The starting design was a 69-residue minibinder set against an HTH dtxR-type domain-containing protein from a Candidatus Lokiarchaeota archaeon.

Target: MSQNKIKILLKSMEITAKYLKVLIRINEDSNREWISTKFFSEKFDVHPSTVTEHFQKLADLDLVIYKRYRGIKLTKSGKRHGLLLMRKHRILEYFFVNYLNFSEEEACLEADKIDLLISEIVIDKICEKFSHPKLCPCQKEIYHD

Starting design: MTEEEREKEILKVALKWYLVEQGKSSPADIESMEEKVEKMSEEERKKDIRELREFADRMGFLLDPELLQ

Folding the sequences together gives this model.
């Protein structure tokens, strides 16, 4: 694959990661499955047309079901991808809080910057170092496949 | 599954994500891409897999964990 295609692929992954993390967190907090265009437009501060474009792309990847007038709902594949990403994110939060003494809010912000980019090998080493933590500092489950 | 079959599947997943980002995700577009992957020479396939493996740590989110085993 050309480097240009790889760059575009990485952009697709970054956008997808933003949506999946939000969907997973909402599902955990409220068991709400259908999330509207308006919610994402407000949360990301983007036009609704940008959100619907992203919704269609997520649906084309079989990560969500997209229903006009309802929004999106995770598929089984979308949930699996999202939970694996949230594991990276939450292991990083644990490291930042418990090793580097960040606040929970600071740890979340720093984890957002690097979670998609950090290797699974590094995440696994961190997880082992802290004896396989089951909960992140925010008291949410760290997914274990 | 043979290594060749696994490599073809990895390429099809990666190229599908690329095509979807480009707005080229019709059933015809996907089928055309899959046919091209099936017809790739071994040399072409190995080159593309090597280039993807340079980003393997970042690709873990993209790929189904079963394909990475």

The binder's first helix lay across the target's N-terminal helix and the patch around K57, D60 and L61, contributing W17, Y18, V20 and E21. Its third helix met target M1 and I6. The loop after it placed M59, F61 and L62 against target M13, with F61 also reaching a largely hydrophobic surface that included A17, L20, L85 and L116. All structures and binding effects described here were computed, not measured.

In round 1, F55Q raised predicted affinity. The third-helix phenylalanine had rested against target I6, and glutamine kept that contact, so an aromatic ring appeared unnecessary there. Nearby, binder R58 gained a salt bridge to target E14 and backbone hydrogen bonds with K88 and L116, while M59 lost target L9 and F61 lost L116. The benefit may have come from the loop settling differently. F55Q was carried forward.

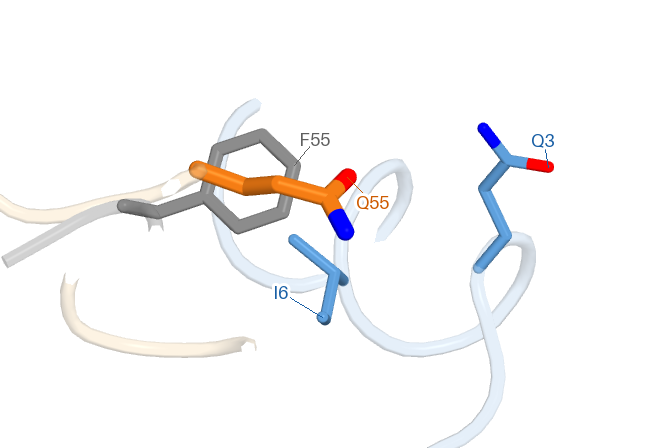
F55Q beside target Q3 and I6, with the old side chain in gray, the new one in orange and target residues in blue. Dashes in these pictures mark polar contacts in a single prediction; the text follows the consensus of the predictions, so the two can differ.

Round 2 combined W17M and D57S, and predicted affinity fell sharply against the best design so far. Tryptophan had spanned target L9, S12, M13, T16, L61 and L63, whereas the slimmer methionine reached only S12, M13 and L61. In the loop, a faint touch on target S119 became an equally faint one on L117. The binder shifted and R58 lost its backbone hydrogen bonds. The cost could not be assigned to either edit, and both were dropped.

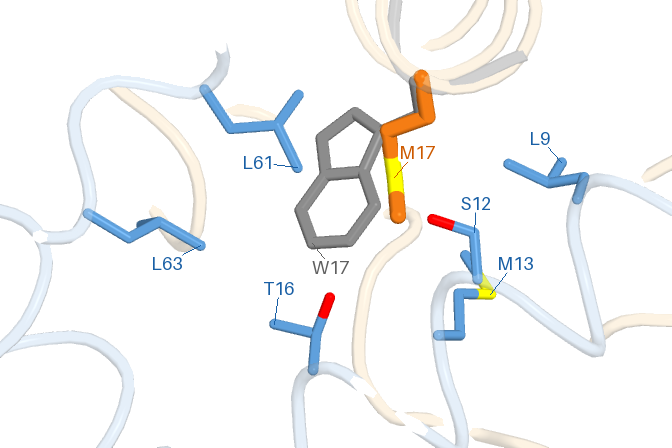
W17M among target L9, S12, M13, T16, L61 and L63.

Round 3 made D57T alone, which lowered predicted affinity. Where aspartate had grazed target S119, threonine hydrogen-bonded to the backbone of L117. However, binder R58 again lost its bonds with target K88 and L116, and M59 left L10. The new bond seemed a poor trade for the neighbouring loop contacts, so D57 stayed.

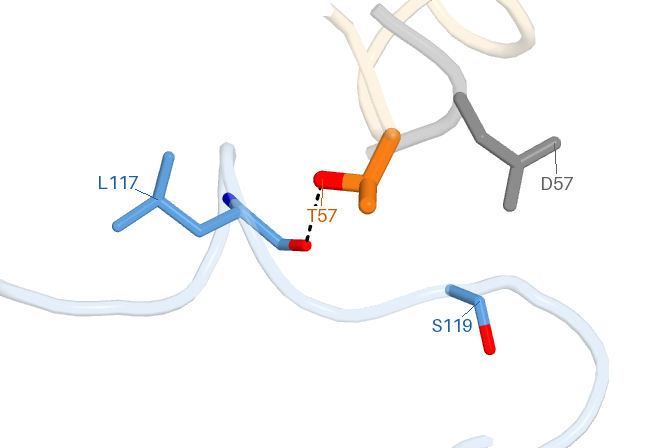
D57T near target L117 and S119.

With W17M and M59F in round 4, predicted affinity rose. M17 covered less than the tryptophan had, holding target M13, T16 and L61. F59 kept the methionine's contacts with target L10 and M13, gave up L116 and added E14 and A17, plausibly because a flat ring suited that helix face. Binder A14 also met target L9, and E21 gained a salt bridge to K11. Neither edit was tested alone, so the credit belonged to the pair, which joined F55Q in the best design so far.

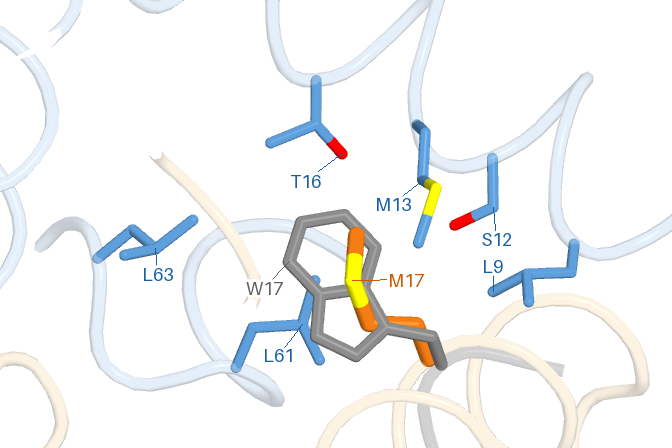
W17M with target L9, S12, M13, T16, L61 and L63 around it.

Round 5, E21D with D64S, brought a steep fall in predicted affinity. On the first helix, E21 had lain against target I8, S12 and K57 and formed salt bridges with K11 and K57. The shorter aspartate kept I8 and the K57 bridge but missed K11 and S12. In the loop, S64 removed a like-charge approach to target D145 and hydrogen-bonded to H81. That looked helpful, making lost reach at position 21 the likelier cause. Neither edit was kept.

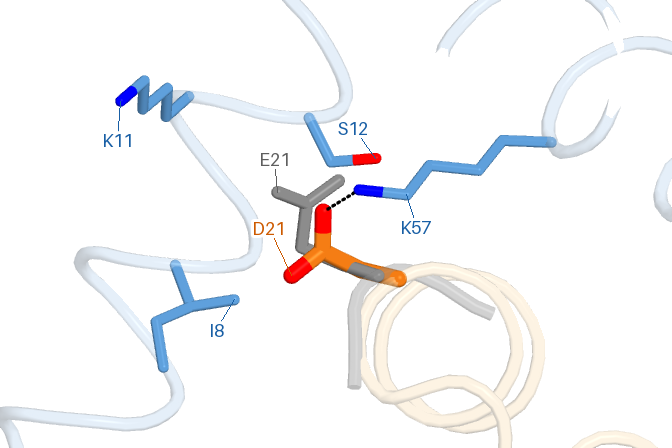
E21D near target I8, K11, S12 and K57.

E21Y and R58L followed in round 6, and predicted affinity dropped far below that of the best design so far. Tyrosine touched target S12, I15 and K57 and hydrogen-bonded to T16, but had no charge to offer the lysines. L58 merely brushed target M13 and L116, without the arginine's contact on L117 or its bonds with K88 and L116. Either loss of polar contacts could have mattered, and the pair was discarded.

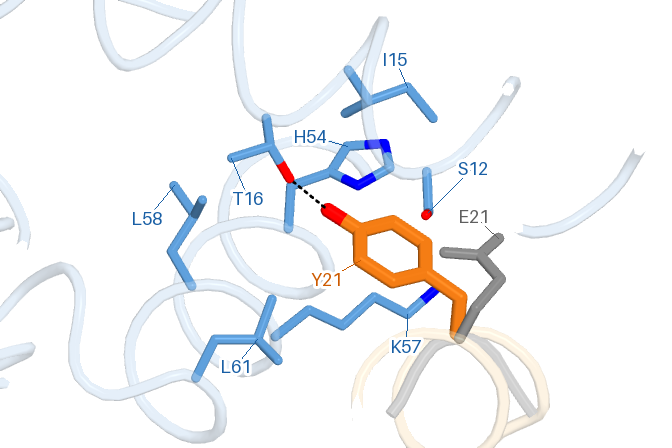
E21Y with target S12, I15, T16 and K57 among the surrounding residues.

In round 7, L52R and R58F cut predicted affinity heavily. The variant could not be placed reliably on the target, so its contacts offered no explanation. The edits had put a charge where third-helix L52 met target M1, and an aromatic ring where R58 had lain along L117 and bonded with K88 and L116. Both were set aside.

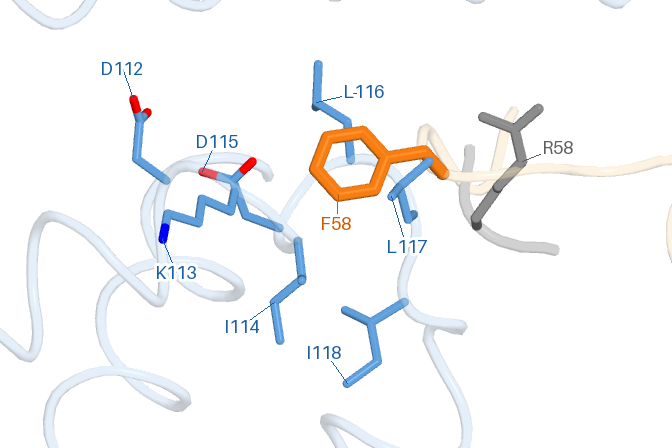
R58F, with the variant laid onto the earlier design's pose, near the target stretch from D112 to I118.

Round 8 tested L62H, and predicted affinity fell a long way. The loop leucine had sat against target M13 and T16, but histidine turned up at S119 instead, suggesting that the more polar ring did not settle in the leucine's place. The first helix also loosened: binder M17 lost target T16, E21 lost its bridge to K11, and Q22 lost I8. L62 was retained.

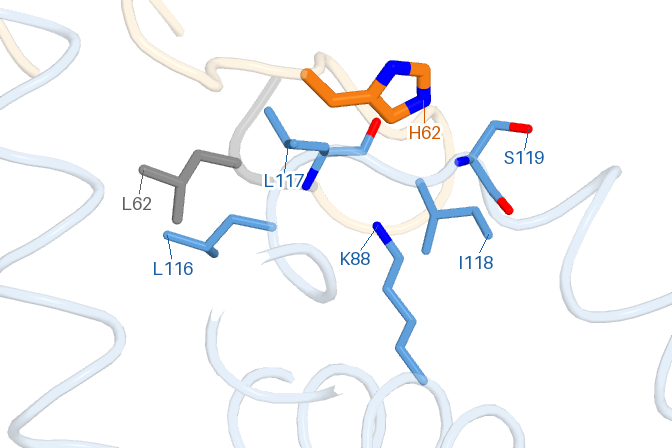
L62H, with the old binder laid onto the new pose, near target K88 and L116 to S119.

For L15A with E21R in round 9, the result was a large fall in predicted affinity. No dependable arrangement of the complex emerged. Binder L15 had only skimmed target M1, whereas E21R placed a positive charge where glutamate had paired with K11 and K57. Repulsion was a reasonable but unconfirmed explanation, and neither edit went forward.

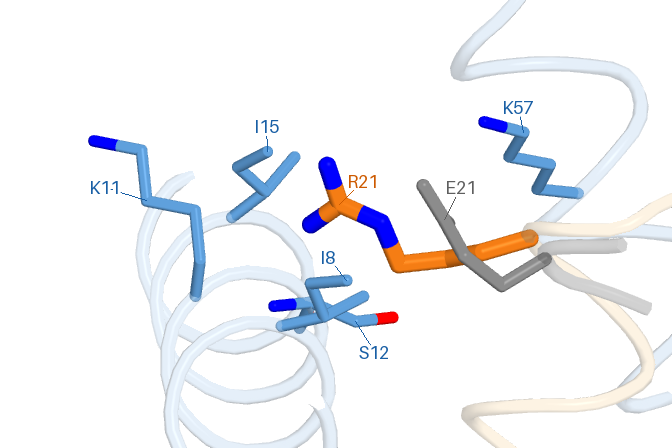
E21R near target I8, K11, S12, I15 and K57.

Round 10 paired V20S with F61Y, and predicted affinity went down. Valine had contacted target K57, D60 and L61, while serine kept only D60, adding a hydrogen bond to it. Y61 preserved the loop phenylalanine's contacts with target A17, L84, L85 and K88, but lost L116 and the backbone hydrogen bonds with H81 and E120. Both edits brought a hydroxyl into a nonpolar contact, and either might have been responsible. They were not adopted.

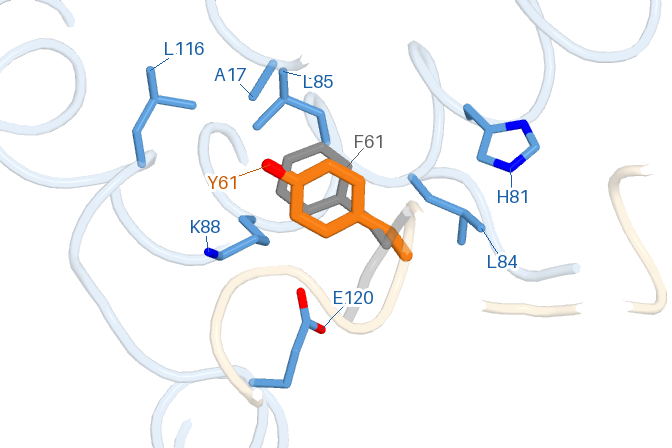
F61Y among target A17, H81, L84, L85, K88, L116 and E120.

L63V, in round 11, lowered predicted affinity markedly. Binder L63 had rested on target M13, and the shorter, β-branched valine left it and only grazed H81. The binder moved, shedding the same first-helix contacts as in round 8. Being hydrophobic was apparently not enough without leucine's length or shape, so leucine remained.

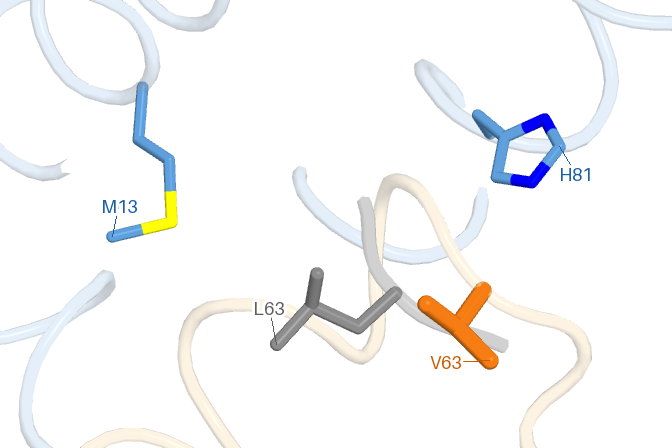
L63V near target M13 and H81.

Predicted affinity fell with M17G and E66D in round 12. Without a side chain, G17 no longer filled the space against target M13, T16 and L61, and came only loosely near L9, S12 and L61. Glycine also tends to destabilize helices. In the loop, E66 had sat near the like-charged target D145, and D66 instead made a backbone hydrogen bond with R80. Lost packing was the more plausible cause, and the pair was dropped.

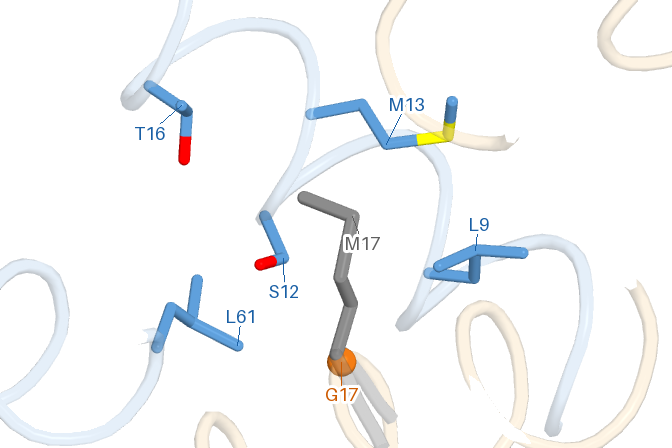
M17G near target L9, S12, M13, T16 and L61.

Round 13 made Q22M, and predicted affinity held about level. Methionine lay against target I8 as glutamine had. Binder M17 picked up target S12, while S25 lost its hydrogen bond to D60. A more hydrophobic side chain appeared to add little at this end of the first helix, and Q22 stayed.

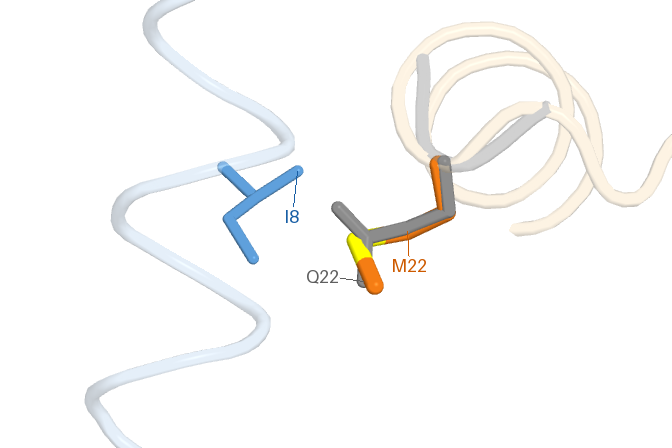
Q22M beside target I8.

In round 14, A56K sent predicted affinity sharply down. The small alanine at the end of the third helix had been tucked against target M13, but lysine found no lasting partner. The first helix again lost target T16, K11 and I8 from positions 17, 21 and 22. A long, charged side chain probably could not fit that close approach, and the edit was rejected.

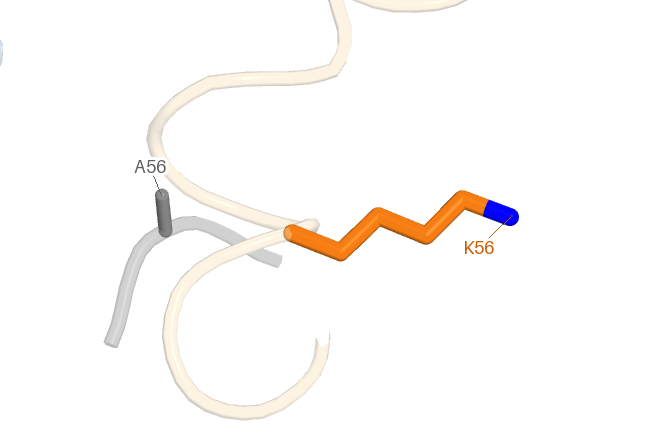
A56K, with the old binder laid onto the new pose and no target residue near enough to be drawn.

Round 15 joined D48E with L62F, and predicted affinity declined steeply. On the third helix, E48 reproduced the aspartate's packing and hydrogen bond with target M1. F62 kept target M13 and T16 and extended to A17, L20 and H81, yet the first helix suffered the same losses as with L62H. The larger ring may have wedged the surfaces apart, though D48E could not be excluded. Neither was retained.

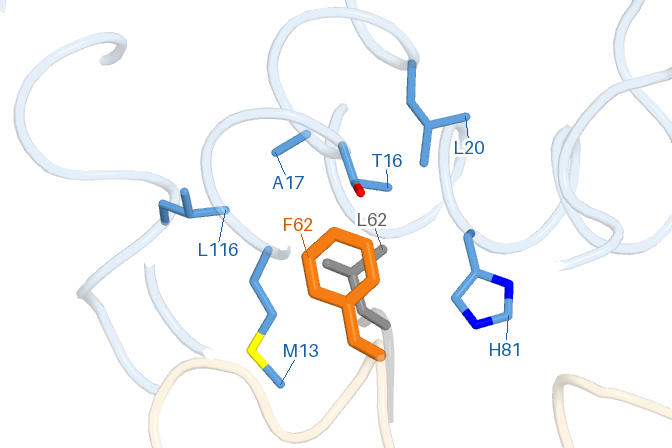
L62F among target M13, T16, A17, L20, H81 and L116.

E21L and L68Y, in round 16, produced a large drop in predicted affinity. The complex was too uncertain for contacts to be read. Leucine could not supply E21's salt bridges to target K11 and K57, in keeping with the other replacements there, but tyrosine had also displaced the loop leucine that touched target H81. Both edits were left behind.

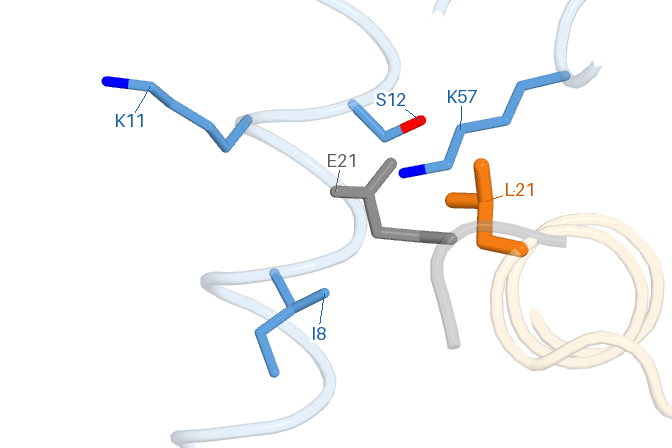
E21L near target I8, K11, S12 and K57.

With L67N in round 17, predicted affinity fell substantially. The loop leucine had lain across target R80, H81 and L84, and asparagine kept H81 and L84 but lost R80. The first-helix losses of round 8 recurred. A polar amide was presumably a poorer cover for this patch than leucine, which was kept.

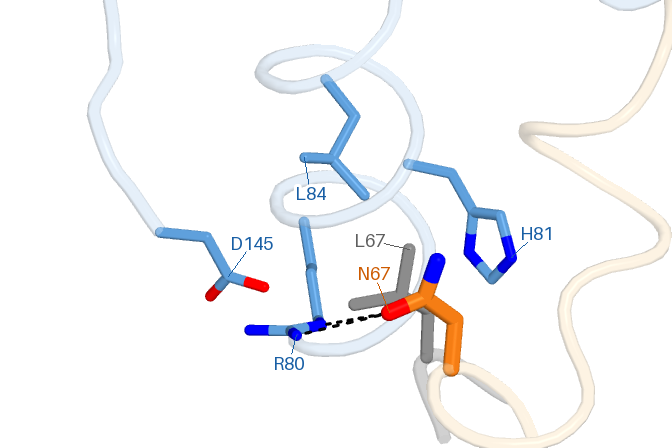
L67N near target R80, H81, L84 and D145.

The best design overall came from round 4 and carried W17M, F55Q and M59F. Its predicted affinity was far above that of the start, and its interface was modelled with confidence.

Final design: MTEEEREKEILKVALKMYLVEQGKSSPADIESMEEKVEKMSEEERKKDIRELREQADRFGFLLDPELLQ

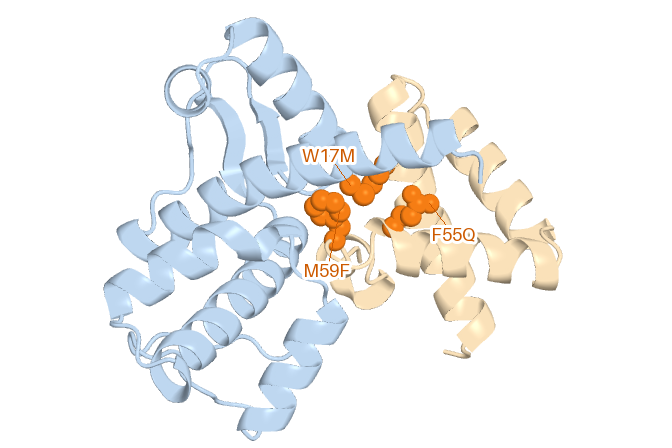
The whole final complex, with the target in pale blue, the binder in pale orange and the side chains that differ from the start as orange spheres.

The predictions favored a binder that held the target's N-terminal helix between its own first helix and its C-terminal loop. On the first helix, that meant glutamate at 21, long enough to pair with target K11 and K57, and nonpolar side chains at 17 and 20 against target L61. Every variant replacing E21 had much lower predicted affinity, although each carried a second edit. Methionine at 17 was favored together with phenylalanine at 59. Position 22 accepted glutamine or methionine, and glutamine was preferred to phenylalanine at 55.

Around target M13, the predictions favored a close nonpolar fit from binder A56, F59, L62 and L63. Further along, they favored keeping D57, R58 and F61, which hydrogen-bonded through backbone atoms to the target around K88, L116 and E120, with F61 and L67 covering target L84. They argued against a long charged residue at 56, rings at 62, a shorter side chain at 63 and a polar one at 67. New local contacts were no guarantee of higher predicted affinity, particularly when a loop edit came with a looser first helix.